# Design review: a minibinder for a halobacterial amidohydrolase

The binder covered a largely aromatic surface on an amidohydrolase domain protein from Halobacteria. Loop tryptophans lay alongside helical tyrosines and a phenylalanine, while backbone groups, lysines and aspartates offered polar partners. Every verdict on binding here came from calculation, and neither the structures nor the outcomes were measured.

Target sequence: MSTVIDTHVHPANELFFEQGGESLEHALDYFGKDLSPEPIETTIEKYREWDIDKAVLFALDSRSNTGTPPIPNDWVADVRDEHDLFMGYASVDPHMGRAAREEAVRALEDLDLDGFKFQQAVQGFTPSDRRFDDLWDTLEDLGKPVLFHGGHTGIGAGSPGGDGLMLKHTRPIHIDEVAARHPDLTIIIAHPAWPFHQEQLSVVTHKSNVYMDLSGWLPKYIPDEVIHYAKSRISDKVLFGSDYPMVAPDDWLDDFENLDFDEKTREMILHENAERVFNL

Starting binder, 64 residues: SKAEIEFIKNELSFFAQNRNDGGDDDDEEEAEAILAEMDRLIERGGSDEDVAEAERLLEEFKRR

The predicted pose of the binder on its target:
Amino acid sequence: MSTVIDTHVHPANELFFEQGGESLEHALDYFGKDLSPEPIETTIEKYREWDIDKAVLFALDSRSNTGTPPIPNDWVADVRDEHDLFMGYASVDPHMGRAAREEAVRALEDLDLDGFKFQQAVQGFTPSDRRFDDLWDTLEDLGKPVLFHGGHTGIGAGSPGGDGLMLKHTRPIHIDEVAARHPDLTIIIAHPAWPFHQEQLSVVTHKSNVYMDLSGWLPKYIPDEVIHYAKSRISDKVLFGSDYPMVAPDDWLDDFENLDFDEKTREMILHENAERVFNL
Amino acid sequence: SKAEIEFIKNELSFFAQNRNDGGDDDDEEEAEAILAEMDRLIERGGSDEDVAEAERLLEEFKRR
């Protein structure tokens, strides 16, 4: 019936666990979460049973900060080519300078990936630091969306020093600066960005080139102010995403039905906004 | 203050959704009951004693 595009999906396989490393293991212990690798074919079967039409699958490259192997851009592209369920986001290690820019160009032009994923706390960088402006200029010229993490992260939670991950990097106010300096760059701030969600709401309201997704939080737990804005002032700027495997999209969608969105706004969040962002 | 309890509520919510969910309905019911109690603490005015109670409830949930 309704088209559903899940704009925030991690591979739930060995690559995800290898890239996450000890910090992911610490987070799973902290929350008491029992999560194990599954083959991508299992994820595909689940998504088909859930009647999800498209899923945006993420690479992630944090080698400079974490020393862990990346989820490779080539692997994401191969999976996207084999299965029409998927779209794919590339990732680059922003600390690698020219090599990062060259990989970004390769990922979009040669691999035909659909955008870029950054997780600033895991990758260890503040996006508004001017040393990254050349990267943002490159991505702006490539014309595909860029997703940044917003707000609190479970990675490193409960560990001494948070495993060296710094929450300061995830404040949406830094995305305000990137959006202002790169006005043709389409940006998505991932998650209700608690506890910095008021910064997020301000940036999304103010900048026409900034969107957000509702992933990583079951709808019943999303802060009320975020839901209020999603129903009204920013309804055309909000995307559905699950954060699979951390949040299951069927659970997300079931909870979403209880929030009493009108039909027009439901269709915008479930697929129409994403179709516009990705030119589908 | 009420704001302090609101922050603790969001922390509980973040913790609950990151815990092993799937087939553990007992954790979900407990989280919802604690969130409802925190709403009552906010309605009472969010005194220092109310904040301490909200913190205690959060820590008990985490230890399960």
């Amino acid at each position: 019936m309704s088209t559903v595009i899940d704009t925030h999906v991690h591979p739930a396989n060995e690559l995800f666990f290898e890239q996450g490393g000890e910090s992911l293991e610490h987070a799973l212990d902290y929350f008491g979460k029992d999560l194990s690798p599954e083959p991508i074919e299992t994820t595909i079967e689940k998504y088909r049973e859930w009647d999800i039409d498209k899923a945006v699958l993420f690479a992630l490259d944090s080698r400079s900060n974490t020393g862990t192997p990346p989820i490779p851009n080539d692997w994401v592209a191969d999976v996207r080519d084999e299965h029409d369920l998927f779209m794919g986001y590339a990732s680059v290690d922003p600390h690698m300078g020219r090599a990062a820019r060259e990989e970004a160009v390769r990922a979009l032009e040669d691999l035909d990936l659909d955008g870029f994923k950054f997780q600033q706390a895991v990758q260890g960088f503040t996006p508004s630091d001017r040393r990254f402006d050349d990267l943002w200029d490159t991505l702006e010229d490539l014309g595909k969306p860029v997703l940044f993490h917003g707000g609190h992260t479970g990675i490193g939670a409960g560990s001494p020093g948070g495993d060296g991950l710094m929450l300061k990097h995830t404040r949406p106010i830094h995305i305000d600066e990137v959006a202002a300096r790169h006005p043709d760059l389409t940006i998505i701030i991932a998650h209700p960005a608690w506890p910095f969600h008021q910064e997020q709401l301000s940036v999304v309201t103010h900048k026409s080139n900034v969107y957000m997704d509702l992933s990583g939080w079951l709808p019943k737990y999303i802060p009320d102010e975020v839901i209020h804005y999603a129903k009204s002032r920013i309804s055309d700027k909000v995307l559905f995403g699950s954060d699979y495997p951390m949040v299951a999209p069927d659970d997300w969608l079931d909870d979403f039905e209880n929030l009493d969105f009108d039909e027009k706004t439901r269709e915008m969040i479930l697929h129409e906004n994403a179709e516009r962002v990705f030119n589908l | 203050s009420k704001a302090e309890i609101e922050f603790i509520k969001n922390e509980l919510s973040f913790f609950a959704q990151n815990r092993n969910d799937g087939g553990d309905d007992d954790d979900e019911e407990e989280a919802e009951a604690i969130l409802a109690e925190m709403d009552r603490l906010i309605e009472r005015g969010g005194s220092d004693e109310d904040v301490a109670e909200a913190e205690r409830l959060l820590e008990e949930f985490k230890r399960r």

The binder's first helix made most of the contacts, and its second helix met target Lys220 and Tyr221. Each candidate was built from, and compared with, the best design so far, called the current lead.

## 1. Phe15Ile/Asn20Ser

Phe15Ile/Asn20Ser was predicted to weaken binding. In the first helix, Ile15 still lay against target Tyr30 and Phe31, and loop residue 20 only grazed target Lys33 before and after. Binder Glu11 replaced Lys62 as the hydrogen-bond partner of target Tyr30. A ring may have suited the two aromatic neighbors better than a branched chain, but the mutations were not tested apart.

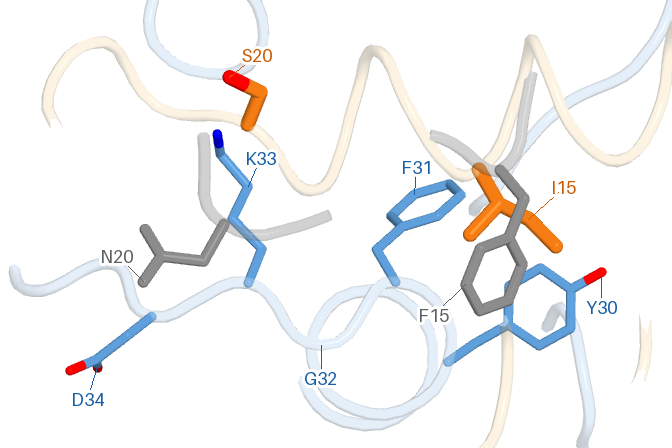
Phe15Ile/Asn20Ser near target Tyr30, Phe31 and Lys33, with old side chains in gray, new ones in orange and target residues in blue. Only one of the repeated predictions is pictured each time, with dashes for its possible hydrogen bonds; the text follows the consensus of the predictions, so the two can differ.

## 2. Gln17Thr

Gln17Thr was computed to be favorable and became the current lead. From the first helix, glutamine had hydrogen-bonded to the backbone of target Gly216 and Leu218 and rested on Trp217 and Tyr221. Threonine kept only the Leu218 bond and the Trp217 contact, but binder Ser13 now reached target Trp217 and binder Asn20 reached target Leu218. The shorter side chain perhaps let its neighbors settle closer.

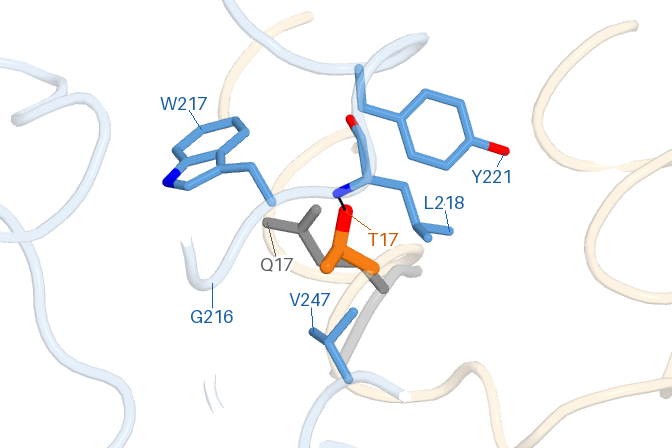
Gln17Thr beside target Gly216, Trp217, Leu218 and Tyr221.

## 3. Phe14His/Thr17Phe

With Phe14His/Thr17Phe, the candidate was expected to be a far weaker binder. In the first helix, Phe14 had nestled among target Phe31, His152, Thr153, Gly154 and Trp217. The variant could not be placed reliably, so its contacts were unknown. Histidine is smaller and more polar than phenylalanine, and a bulky ring at 17 cannot make threonine's hydrogen bond, so either change could have been responsible.

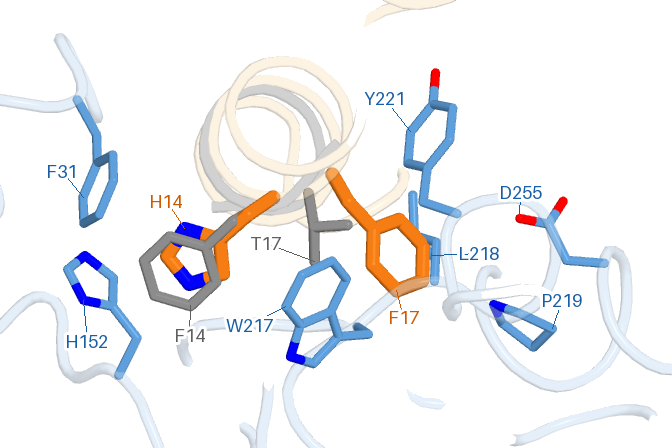
Phe14His/Thr17Phe laid onto the earlier design's pose, near target Phe31, His152, Trp217 and Leu218.

## 4. Asn10Val

Asn10Val was inferior by the score. Valine kept this first-helix position against target Trp194 and added Trp217, but binder Phe7 lost target Pro195 and binder Ser13 lost target Trp217. A β-branched side chain may have shifted the helix, costing more than the new hydrophobic contact returned.

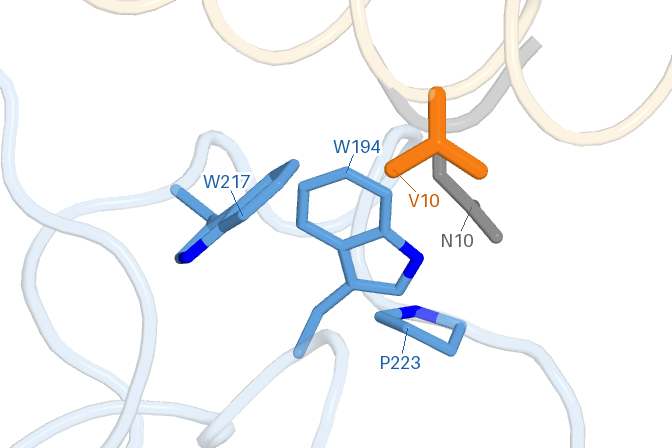
Asn10Val among target Trp194, Trp217 and Pro223.

## 5. Asn20Ile

Asn20Ile left predicted binding essentially unchanged and was not adopted. The loop asparagine had made a backbone hydrogen bond with target Lys33 and leaned on Leu218, whereas isoleucine merely brushed Lys33 and Tyr221. A new backbone hydrogen bond from binder Gly22 to target Asp251 may have offset those losses.

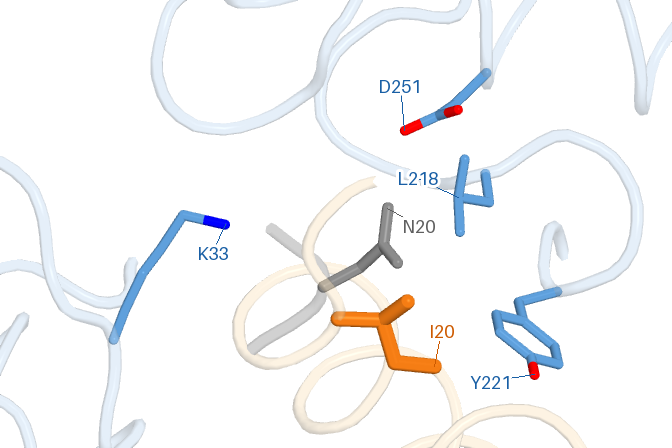
Asn20Ile with target Lys33, Leu218, Tyr221 and Asp251.

## 6. Phe14Tyr/Asp21Asn

Phe14Tyr/Asp21Asn scored about level with the current lead, which stayed in place. Tyrosine retained the packing against target Phe31, His152 and Trp217, and traded that against Thr153 and Gly154 for a hydrogen bond to the Gly154 backbone. Loop residue 21, previously almost free, now touched target Lys33 and Asp34 and bonded to the backbone of Gly32 and Asp34. Binder Asn18 lost its backbone bond to target Lys33. The added bonds brought no net gain, possibly because polar groups must shed water to form them.

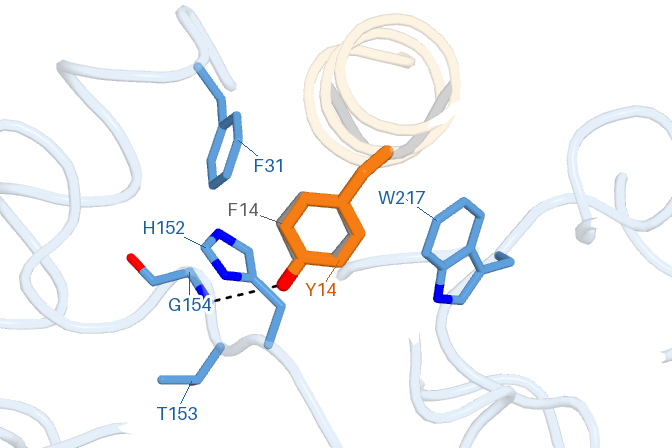
Phe14Tyr among target Phe31, His152, Gly154 and Trp217.

## 7. Phe14Ile

Phe14Ile was predicted to destabilize the complex. Isoleucine held on to target Phe31, His152 and Trp217 and picked up Trp194, but no longer reached Thr153 or Gly154. Binder Phe7 also lost target Pro195. This isolated change suggested that the pocket needed a ring's reach and flat shape as well as hydrophobicity.

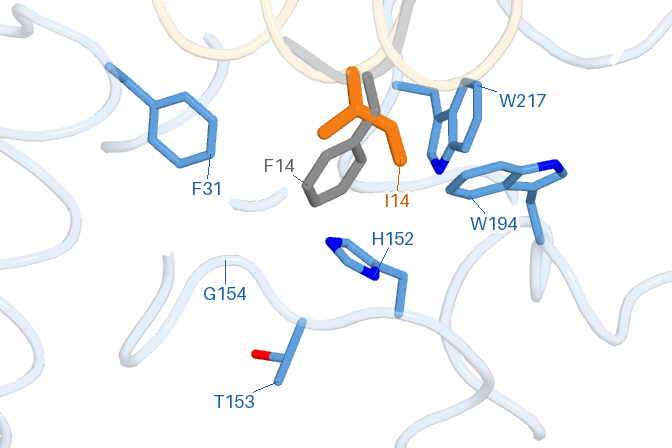
Phe14Ile with target Phe31, His152, Thr153, Gly154, Trp194 and Trp217.

## 8. Phe14Val/Asp21Glu

The Phe14Val/Asp21Glu candidate was computed to be strongly unfavorable. Valine touched only target Trp194 and Trp217, giving up Phe31 and the whole stretch from His152 to Gly154. Binder Glu21, like the aspartate before it, hardly met target Lys33. An underfilled pocket was the likelier cause, given the isoleucine result, although a contribution from Glu21 could not be excluded.

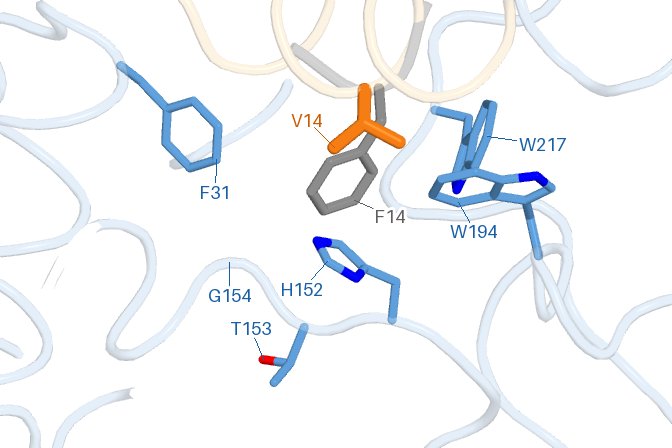
Phe14Val with target Phe31, His152, Trp194 and Trp217.

## 9. Ser13Gly/Phe14Tyr/Asp21Asn/Glu32Asp

Ser13Gly/Phe14Tyr/Asp21Asn/Glu32Asp was predicted to strengthen binding, and all four mutations entered the current lead. In the first helix, Gly13 largely gave up serine's contacts with target Trp217 and Tyr221. Tyr14 again bonded to the backbone of target Gly154, and Asn21 to that of target Asp34. In the second helix, Asp32 kept the salt bridge to target Lys220 and added a hydrogen bond to Tyr221.

Against this, binder Glu6 came near the like-charged target Asp224, and binder Asn18 lost its bond to target Lys33. Since Phe14Tyr/Asp21Asn had been neutral, the gain probably involved Gly13, Asp32 or their interplay with that pair.

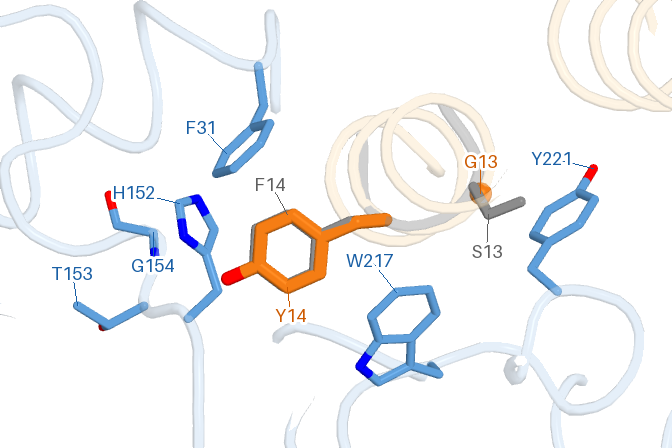
Ser13Gly/Phe14Tyr near target Phe31, Gly154, Trp217 and Tyr221.

## 10. Asn21Thr

Asn21Thr made no appreciable difference to the score and was set aside. Threonine lost asparagine's packing and hydrogen bond with target Asp34. Meanwhile binder Asn18 regained its backbone bond to target Lys33 and left Met246. The loop region seemed able to exchange contacts at little cost.

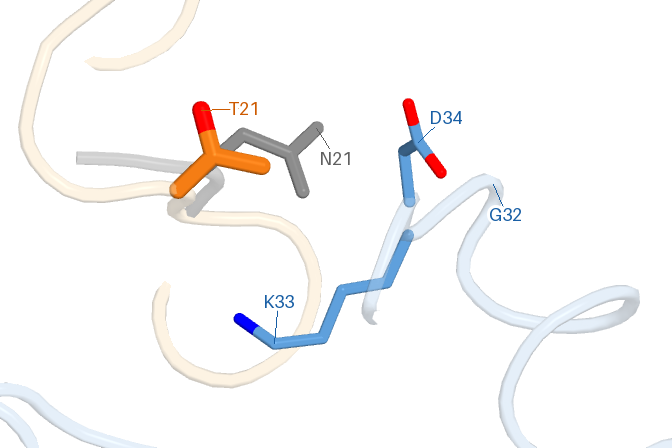
Asn21Thr beside target Gly32, Lys33 and Asp34.

## 11. Gly13Gln/Thr17Ser

Gly13Gln/Thr17Ser was computed to be neutral, so the current lead stood. Gln13 restored packing against target Trp217 and Tyr221, while Ser17 preserved threonine's contacts and also rested on target Leu218. Binder Asn10 and Asn18 gained hydrogen bonds to target Trp194 and Gly216, respectively, and binder Glu6 moved away from target Asp224. However, binder Asn10 lost its packing with target Pro223, as did binder Asn21 with target Asp34. The contacts did not explain why the apparent gains went unrewarded.

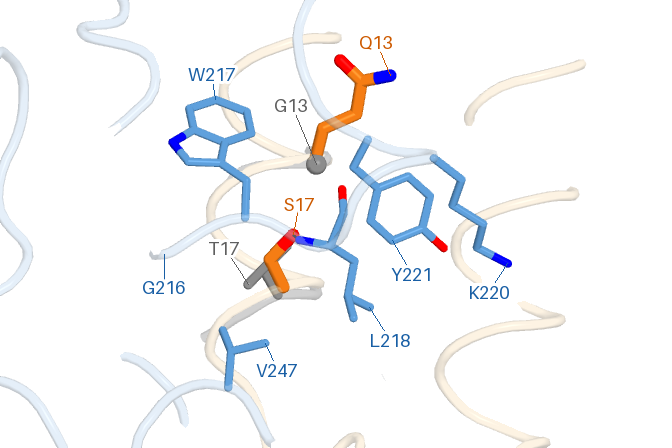
Gly13Gln/Thr17Ser with target Gly216, Trp217, Leu218 and Tyr221.

## 12. Asn20Ile/Leu35Val

Asn20Ile/Leu35Val was superior by the score and became the current lead. This time Ile20 kept the backbone bond with target Lys33, though it lost Leu218. In the second helix, Val35 sat against target Tyr221 as leucine had. Binder Asn21 lost its hold on target Asp34, and no new contact accounted for the improvement. Asn20Ile alone had been neutral in an earlier lead, so Val35 or the changed background may have mattered.

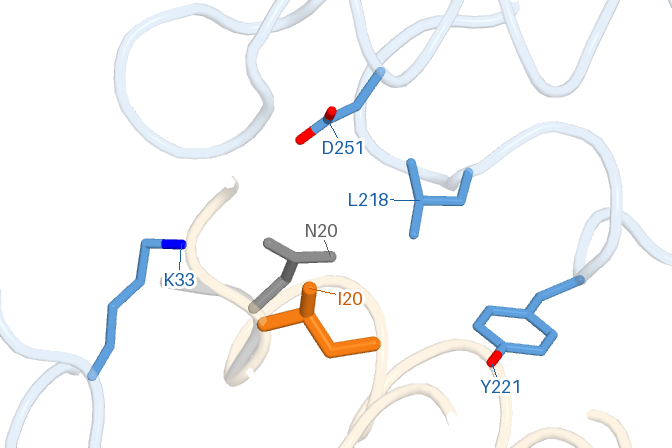
Asn20Ile near target Lys33, Leu218 and Tyr221.

## 13. Asn10Trp/Phe15Asp

Asn10Trp/Phe15Asp was expected to give a weaker binder. Trp10 kept target Trp194 and Pro223 and added His197, while Asp15 kept target Phe31 but lost Tyr30. Placing a carboxylate against an aromatic patch was a plausible penalty, although tryptophan's bulk could also have contributed.

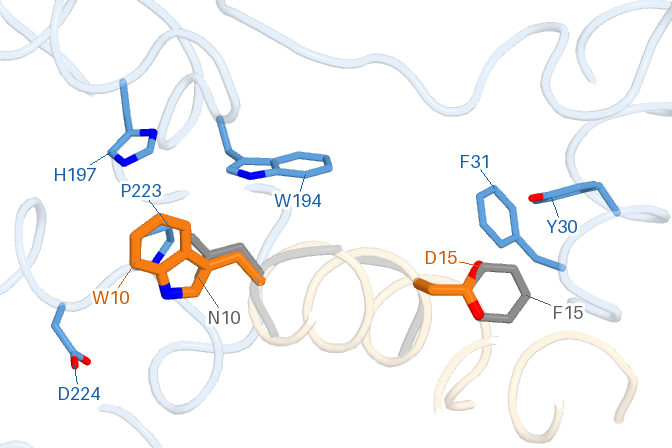
Asn10Trp/Phe15Asp with target Tyr30, Phe31, Trp194, His197 and Pro223.

## 14. Arg19Thr/Asp32Tyr

Arg19Thr/Asp32Tyr was predicted to destabilize the complex greatly. At the end of the first helix, Thr19 preserved arginine's hydrogen bond to the backbone of target Phe31. Binder Tyr32 still touched target Lys220 but lost both the salt bridge and the hydrogen bond to Tyr221. Removing the acid was the more evident explanation, but neither mutation was tested alone.

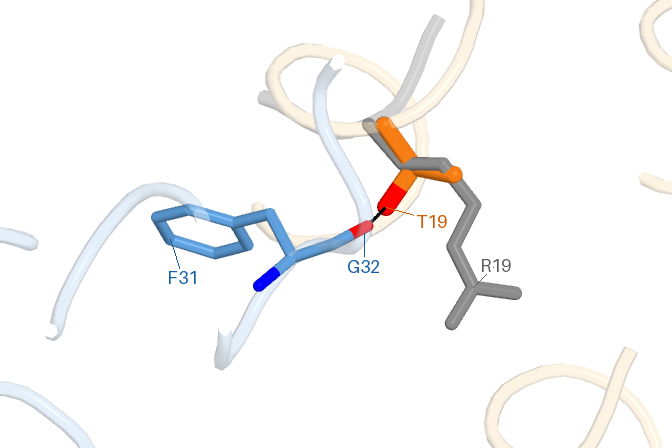
Arg19Thr beside target Phe31 and Gly32.

## The resulting design and what the target favored

Candidate 12 was the best overall, carrying Ser13Gly/Phe14Tyr/Gln17Thr/Asn20Ile/Asp21Asn/Glu32Asp/Leu35Val. It was expected to be a far stronger binder than the starting design, and its interface was modelled with confidence.

Final sequence: SKAEIEFIKNELGYFATNRINGGDDDDEEEADAIVAEMDRLIERGGSDEDVAEAERLLEEFKRR

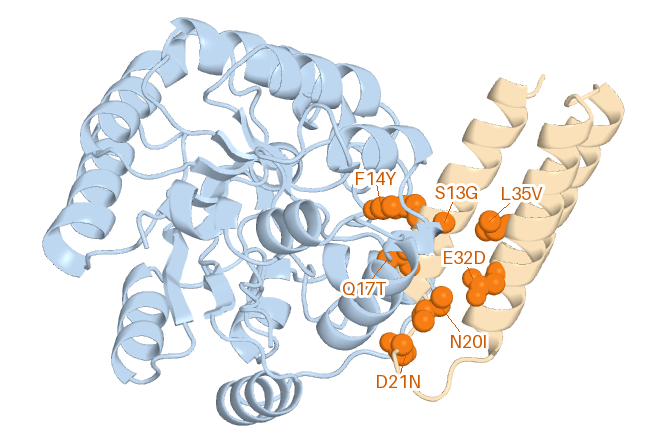
The whole final complex, with the target in pale blue, the binder in pale orange and side chains that differ from the start as orange spheres.

The predictions favored phenylalanine or tyrosine at binder position 14, filling the pocket formed by target Phe31, His152, Gly154 and Trp217. At 17 they favored a small hydroxyl side chain bonded to the backbone of target Leu218: threonine, or possibly serine. Binder Phe15 against target Tyr30 and Phe31, and binder Asn10 against target Trp194, were never replaced without a predicted loss, although Phe15 was changed only alongside other mutations.

On the second helix, the best design held target Lys220 with acids at 28 and 32, and met target Tyr221 with Asp32 and the hydrophobic Val35. Binder positions 13, 20 and 21 tolerated more variety.

The predictions argued against aliphatic residues at 14 and valine at 10. Paired mutations also cast doubt on histidine at 14, a bulky ring at 10 or 17, losing the ring at 15 and losing the acid at 32. Extra contacts alone were a poor guide to stronger predicted binding.